The target is the Co-chaperone DjlA N-terminal domain-containing protein of Escherichia coli.

Target sequence: MRNQPALSAFTSEINAISATIIGQLDTNFKTGRRAALREIEDVKHDTREAEDVLDVAVAIAEADGEIEPEERKVLEEIAGVLGLRLENYL

Starting nanobody, numbered sequentially along the chain: EVQLVESGGGLVQAGGSLRLSCAASGFTSDDTYDYWYRQAPGKEREWVAAIDDDGFTIYADSVKGRFTISRDNSKNTVYLQMNSLKPEDTAVYYCNVDEYITRDGYDDYWGQGTQVTVSS

Structure prediction before any mutation:
């Protein structure tokens, strides 16, 4: 088994951010929202990473069915912090 | 009943400043999140800034460094200070407030909007 940290680290980082966001929103929406927005600040300097994070966040939100109104607002904030338009990723 | 009244919009030249106000009444909870959104003609509504009940603020990238959201709890009023305005900031600005009763008990409220026009 070969260690592929470059590709795995990138995918693992995106998956970890997304898992943190979803887990925190499910546990305590107020605290989870704030934590999610802070995590997003860390990735906004790389356009490819920013788009990937938003794509994964939308996919996770849609996995539960239709996106709830409060979830949509967090996604709008995430997109806006990243300089992106949420409607382009729905 | 909840009421939100925006004011402070107007016509201003590029590089200028405006301060928007949103006076709120009728809430029964301190657990409110306050937002500013904007909508330019022919475009979808866009989030601009937010402030939570603990004073945490966050901004869209397009306005960060130029706009400041704040709240005066003694007046139940949320403000948006807009500096270094650009023609791209031209829009109707909406005050929006989320009131959380429980995770499943969620209401949001919208003002009628105030027009901001930035001429070049």
């Amino acid at each position: 088994m070969r260690n592929q940290p470059a590709l795995s680290a990138f995918t693992s980082e995106i998956n970890a951010i997304s898992a943190t966001i979803i887990g925190q929103l499910d546990t305590n929406f107020k605290t989870g929202r704030r934590a999610a927005l802070r995590e997003i600040e860390d990735v906004k300097h790389d356009t490819r990473e920013a788009e990937d994070v938003l794509d994964v966040a939308v996919a996770i939100a849609e996995a539960d069915g239709e996106i709830e109104p409060e979830e949509r607002k967090v996604l709008e904030e995430i997109a806006g912090v990243l300089g992106l338009r949420l409607e382009n990723y729905l | 009943e909840v009421q939100l009244v925006e004011s402070g919009g107007g016509l201003v030249q590029a590089g200028g400043s405006l301060r928007l106000s949103c006076a709120a009444s009728g809430f029964t909870s301190d657990d409110t999140y306050d937002y500013w959104y904007r909508q330019a003609p022919g475009k979808e509504r866009e989030w601009v800034a937010a402030i939570d009940d603990d004073g945490f603020t966050i901004y869209a990238d397009s306005v960060k460094g130029r706009f400041t959201i704040s709240r005066d709890n003694s007046k139940n009023t949320v403000y948006l200070q807009m500096n270094s305005l650009k023609p791209e900031d031209t829009a109707v600005y909406y005050c929006n407030v989320d009131e959380y009763i429980t995770r499943d008990g969620y209401d949001d409220y919208w003002g009628q909007g105030t027009q901001v026009t930035v001429s070049s």

All structures and binding outcomes here are computed predictions, not measurements.

The binder's Y33, in CDR1, rests against target K30 and R33, and its N96, in CDR3, hydrogen-bonds to target K73. Would Y33D/N96K make a stronger or weaker binder?

Prediction: Weaker. D33 forms a salt bridge with R33, but K96 puts a positive charge beside K73. Repulsion may outweigh the new pairing, though the two changes cannot be judged separately. The starting design remains the running best.

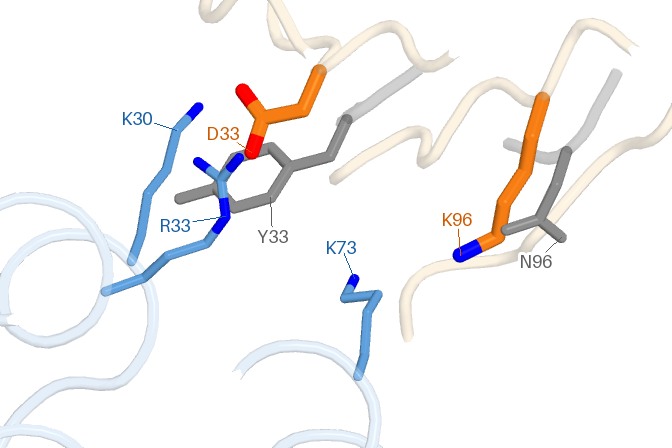
Y33D/N96K near target K30, R33 and K73, with old side chains gray, new ones orange and target residues blue. Here and below, any dashes link polar atoms that lie close in one sampled model; the text counts only contacts that most of the models share.

R103, in CDR3, only grazes target L25, D26, F29, E70 and E71. What does R103D do to affinity?

Prediction: Lowers it. D103 makes no lasting contact. Three of those neighbors are acidic and may disfavor another negative charge, but such faint contacts explain little.

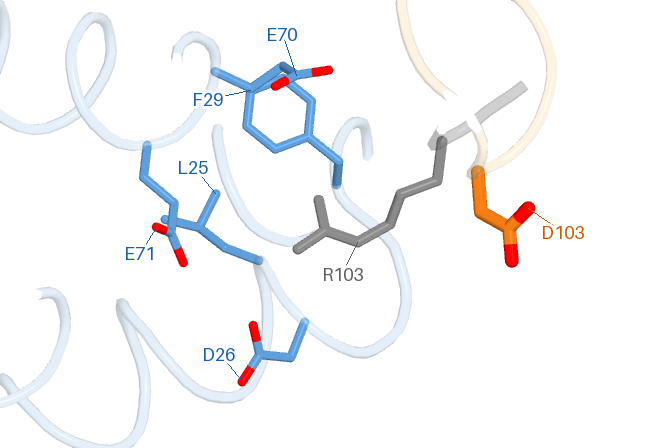
R103D with target L25, D26, F29, E70 and E71.

D54, in CDR2, forms a salt bridge with target R34. What is the expected effect of D54R on binding?

Prediction: Expected to diminish binding greatly. R54 now sits near R34, so an attraction has probably become a repulsion.

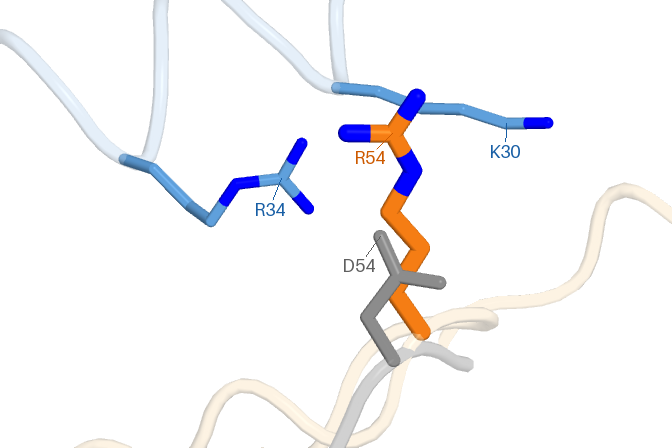
D54R with target K30 and R34.

Return to the binder's Y33, lying against target K30 and R33. With Y33K, would you call the result stronger or weaker?

Prediction: Weaker. K33 brings its positive charge close to the target's R33. Binder D52 gains a salt bridge to that arginine, but this basic patch seems a poor place for lysine.

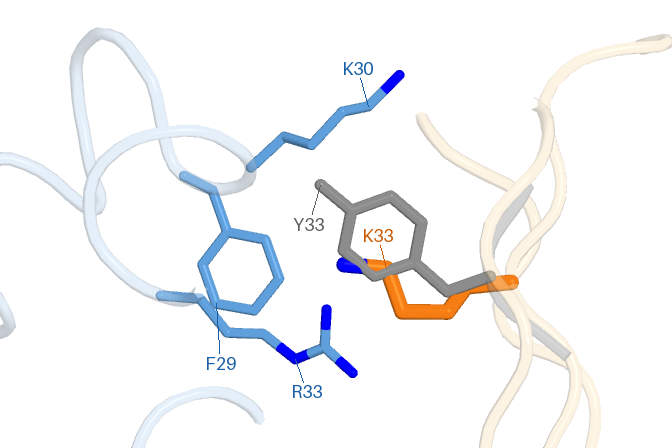
Y33K with target F29, K30 and R33.

The binder's N96 hydrogen-bonds to target K73. Can you tell me what N96Y does to affinity?

Prediction: Lowers it. Y96 keeps a hydrogen bond and also presses against K73, but binder Y35, D98 and D108 each lose an interaction with that lysine. The large ring probably crowds out its other partners.

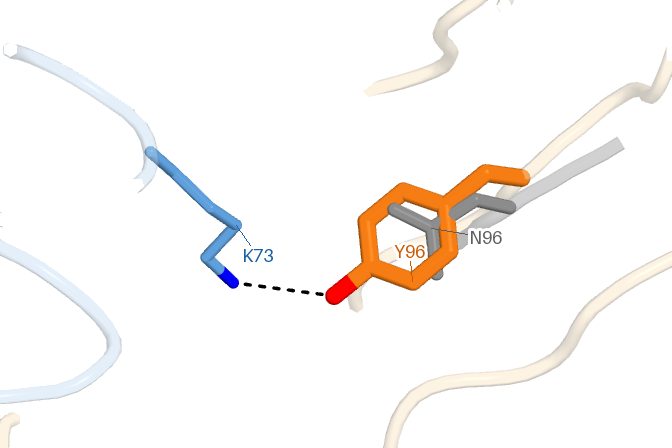
N96Y with target K73.

D98, in CDR3, lies against target K73 and forms a salt bridge with it. What should we expect from D98E?

Prediction: Expected to have little effect. The longer E98 bridges to both K73 and R33 of the target, while binder Y100 loses contact with target F29. Gains and losses may cancel, and the running best is unchanged.

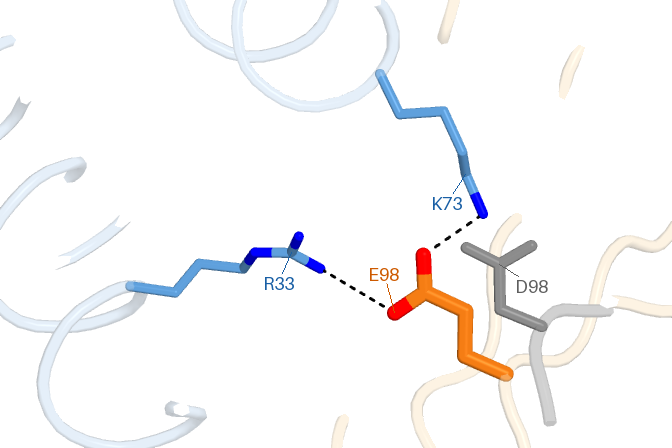
D98E with target R33 and K73.

Consider again the binder's Y33, against target K30 and R33. Would Y33S give a stronger or weaker binder?

Prediction: Neither; comparable to before. S33 hardly reaches the target's R33, but binder D52 pairs with that arginine and binder Y35 meets target E77. These contacts may make up for the missing ring. The starting design stays the running best.

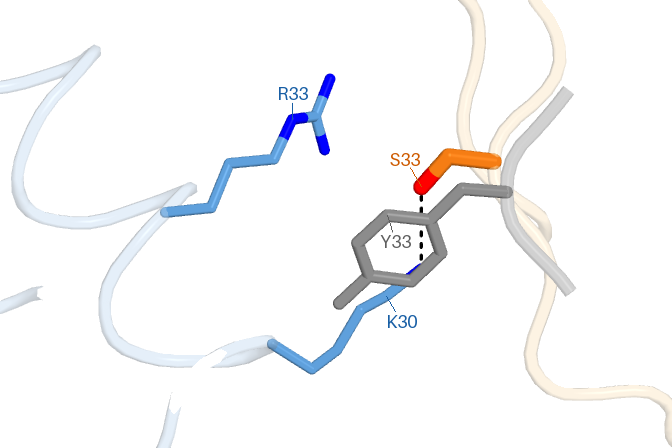
Y33S with target K30 and R33.

In CDR3, Y100 rests on target F29, while G105 has no lasting contact. What does Y100F/G105I do to affinity?

Prediction: Raises it. F100 lies against both F29 and K30, I105 still makes no lasting contact, and binder D52 gains a salt bridge to target R33. A ring without its hydroxyl may suit this nonpolar spot, or isoleucine may restrain the loop; neither change is tested alone. This candidate becomes the running best.

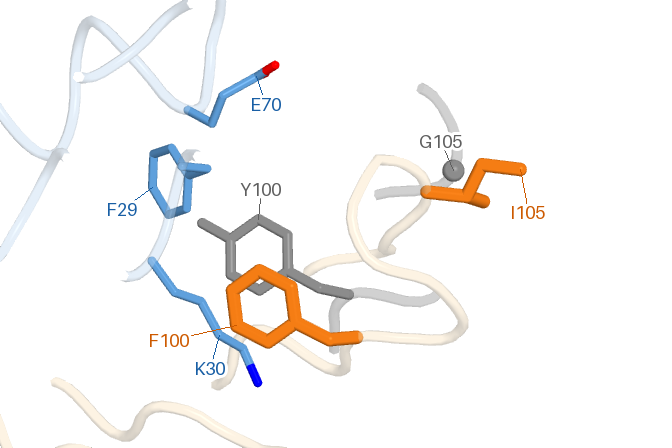
Y100F/G105I with target F29, K30 and E70.

In CDR2, D53 forms a salt bridge with target K30, and F56 leans on target R34. What is the expected effect of D53Y/F56D?

Prediction: Expected to diminish binding greatly. Y53 touches K30 without pairing with its charge, and D56 scarcely reaches R34 despite being oppositely charged. Either loss could contribute, as could the broken bridge from binder D52 to target R33.

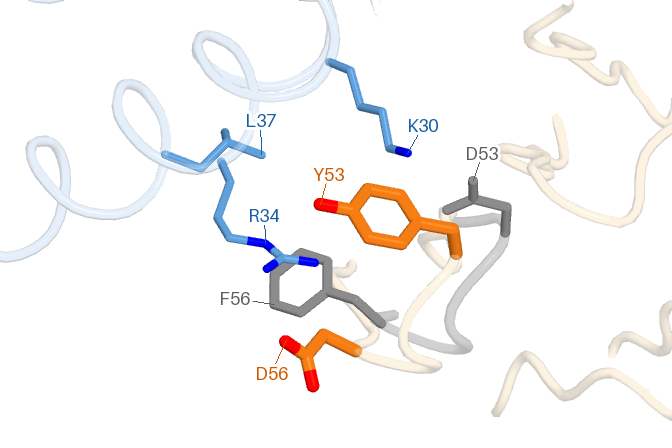
D53Y/F56D with target K30, R34 and L37.

Y106, in CDR3, sits against target E70. If Y106G were made, would the binder be stronger or weaker?

Prediction: Weaker. G106 has no lasting contact, and binder D31 and F100 both lose touch with target K30. The tyrosine may help hold the loops in place, and new contacts around target R38 and E41 apparently do not compensate.

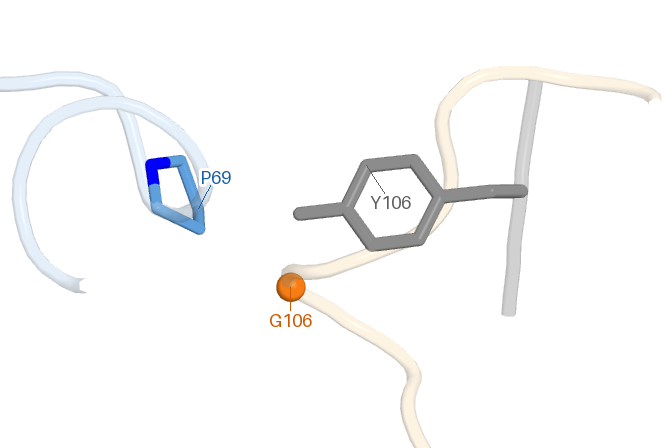
Y106G with target P69, the old binder laid onto the new pose.

The binder's D53 pairs with target K30. What does D53A do to affinity?

Prediction: Lowers it. A53 no longer engages the target, and binder D52 loses its bridge to target R33. With only one change made, this suggests that the acid at 53 contributes in its own right.

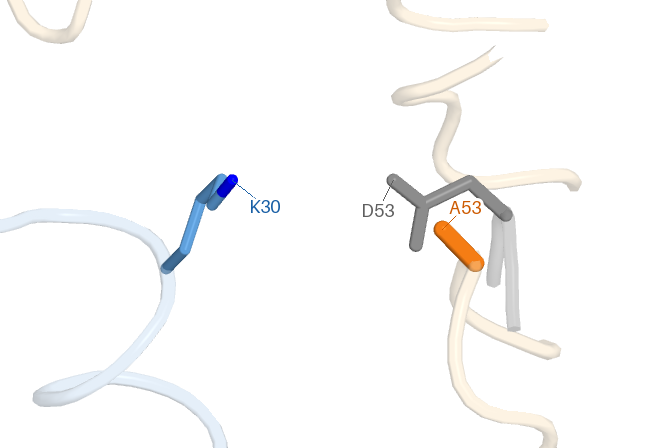
D53A with target K30.

The binder's F56 leans on target R34. What effect on binding would you expect from F56V?

Prediction: Expected to diminish binding greatly. V56 only brushes R34. An aromatic ring offers a broad face to an arginine side chain, which valine, like aspartate earlier, probably cannot replace.

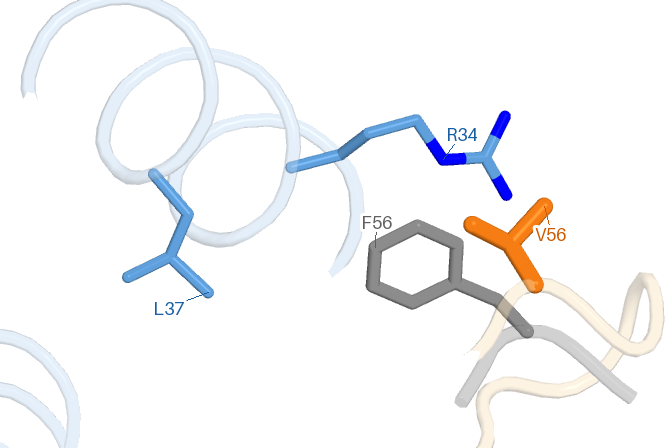
F56V with target R34 and L37.

The binder's D54 forms a salt bridge with target R34. Would you call the D54E candidate stronger or weaker?

Prediction: Neither; comparable to before. E54 keeps the bridge. Set beside D54R, this suggests that charge matters more here than length. The running best keeps D54.

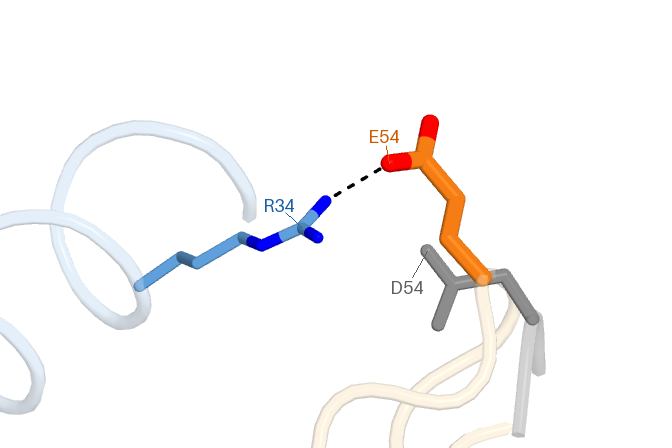
D54E with target R34.

The binder's Y33 lies against target K30 and R33, and its R103 now just grazes target N28. What does Y33W/R103H do to affinity?

Prediction: Lowers it. W33 adds contact with target F29, H103 only skims target N28, K30 and T31, and binder D52 loses its bridge to target R33. The larger ring may disturb that pairing, but the histidine could equally be responsible for the drop.

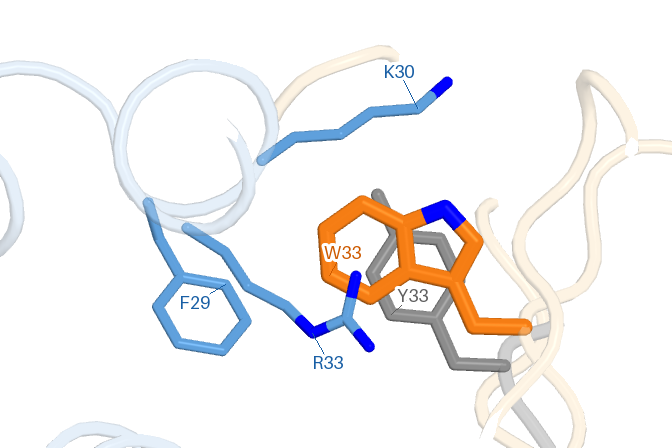
Y33W with target F29, K30 and R33.

D52, in CDR2, bridges to target R33 and R34, while binder F100 rests on target F29 and K30. What is the expected effect of D52T/F100L?

Prediction: Expected to diminish binding greatly. The complex cannot be modelled with confidence, so there are no new contacts to read. Removing both a doubly paired acid and an aromatic ring is a plausible cause, but their shares are unknown.

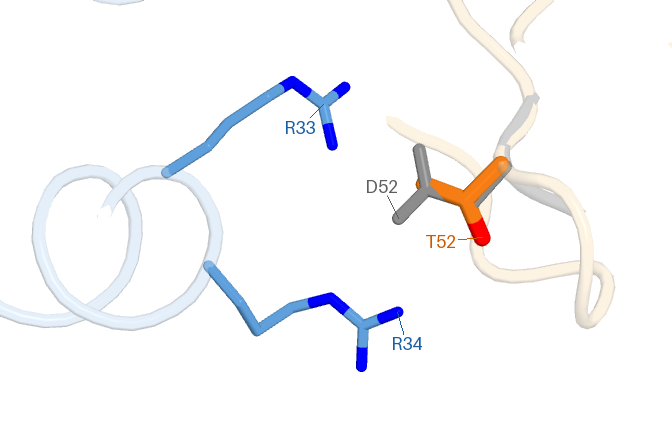
D52T with target R33 and R34, the variant laid onto the earlier design's pose.

I58, in CDR2, nestles against target L37 and V81. Would I58T make a stronger or weaker binder?

Prediction: Stronger. T58 trades those nonpolar contacts for a hydrogen bond to target E77. Threonine keeps a branched shape and adds a hydroxyl, which likely suits the neighboring acid. In CDR3, R103 also gains a hydrogen bond to target T31, and D104 meets target N28. This candidate is the new running best.

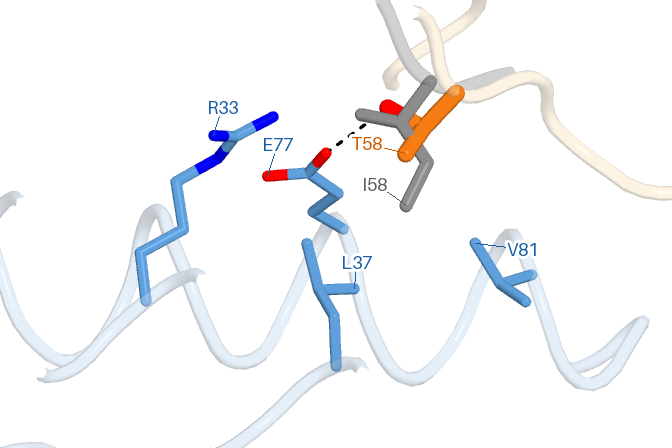
I58T with target R33, L37, E77 and V81.

The binder's Y33 now touches target F29 as well as K30 and R33. Can you tell me what Y33L does to affinity?

Prediction: Lowers it. L33 keeps K30 and R33 but misses F29, and binder D52 and R103 lose their bonds to target R33 and T31, respectively. Since serine was tolerated in the starting design, the cause may be a disturbance of neighboring contacts more than a need for a ring.

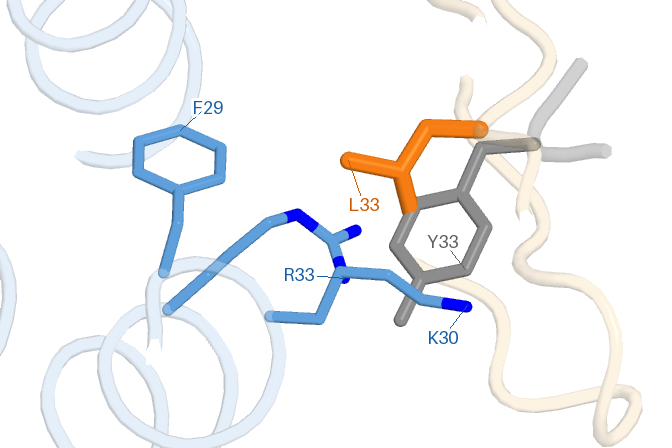
Y33L with target F29, K30 and R33.

The binder's D98 forms a salt bridge with target K73. What is the expected effect of D98S?

Prediction: Expected to enhance binding. S98 hydrogen-bonds to K73, and binder R103 settles against target K30. The lysine still pairs with binder D108, so a small neutral partner may serve it at less cost than a second acid that must shed water. The contacts alone do not settle this. The change joins the running best.

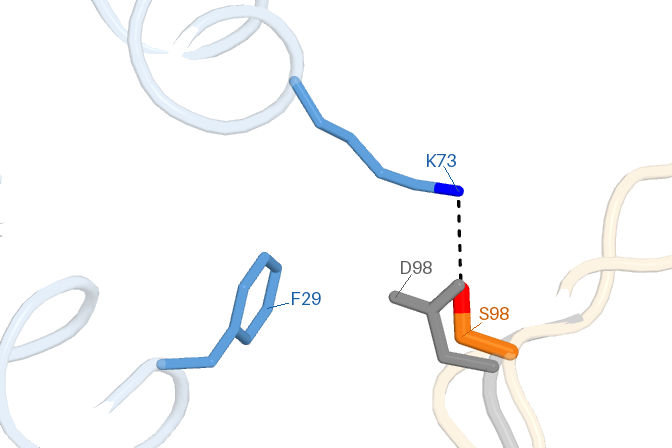
D98S with target F29 and K73.

The best design overall carries I58T/D98S/Y100F/G105I. It is predicted to bind far better than the start, with a confidently modelled interface.

Final sequence: EVQLVESGGGLVQAGGSLRLSCAASGFTSDDTYDYWYRQAPGKEREWVAAIDDDGFTTYADSVKGRFTISRDNSKNTVYLQMNSLKPEDTAVYYCNVSEFITRDIYDDYWGQGTQVTVSS

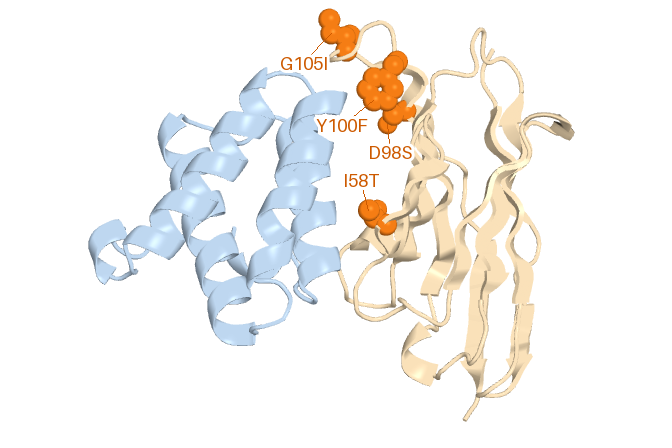
The whole final complex, with the target pale blue, the binder pale orange and side chains that differ from the start as orange spheres.

What, then, does this target want from a binder? Along its helical stretch of K30, R33 and R34, the predictions favor acids in CDR2: aspartate at 53, either acid at 54, and probably aspartate at 52, which is changed only as part of a pair. They favor aromatic rings at binder 56 against target R34 and at binder 106 near target F29 and E70. Phenylalanine at 100, against target F29 and K30, is favored together with isoleucine at 105. Tyrosine at binder 33 is never bettered, although serine matches it in the starting design.

Around target K73 and E77, the predictions favor compact hydrogen-bonding side chains: asparagine at 96, serine at 98 and threonine at 58. Framework W47 against target E77, G80 and V81, and D108 paired with target K73, also appear in the interface but are untested.

The predictions disfavor positive charges at binder 33 and 54, leucine at 33, a bulky ring at 96, aspartate at 103, and shrinking the rings at 56 and 106. An added contact does not by itself bring a predicted gain, so each change is best judged along with what happens to its neighbors.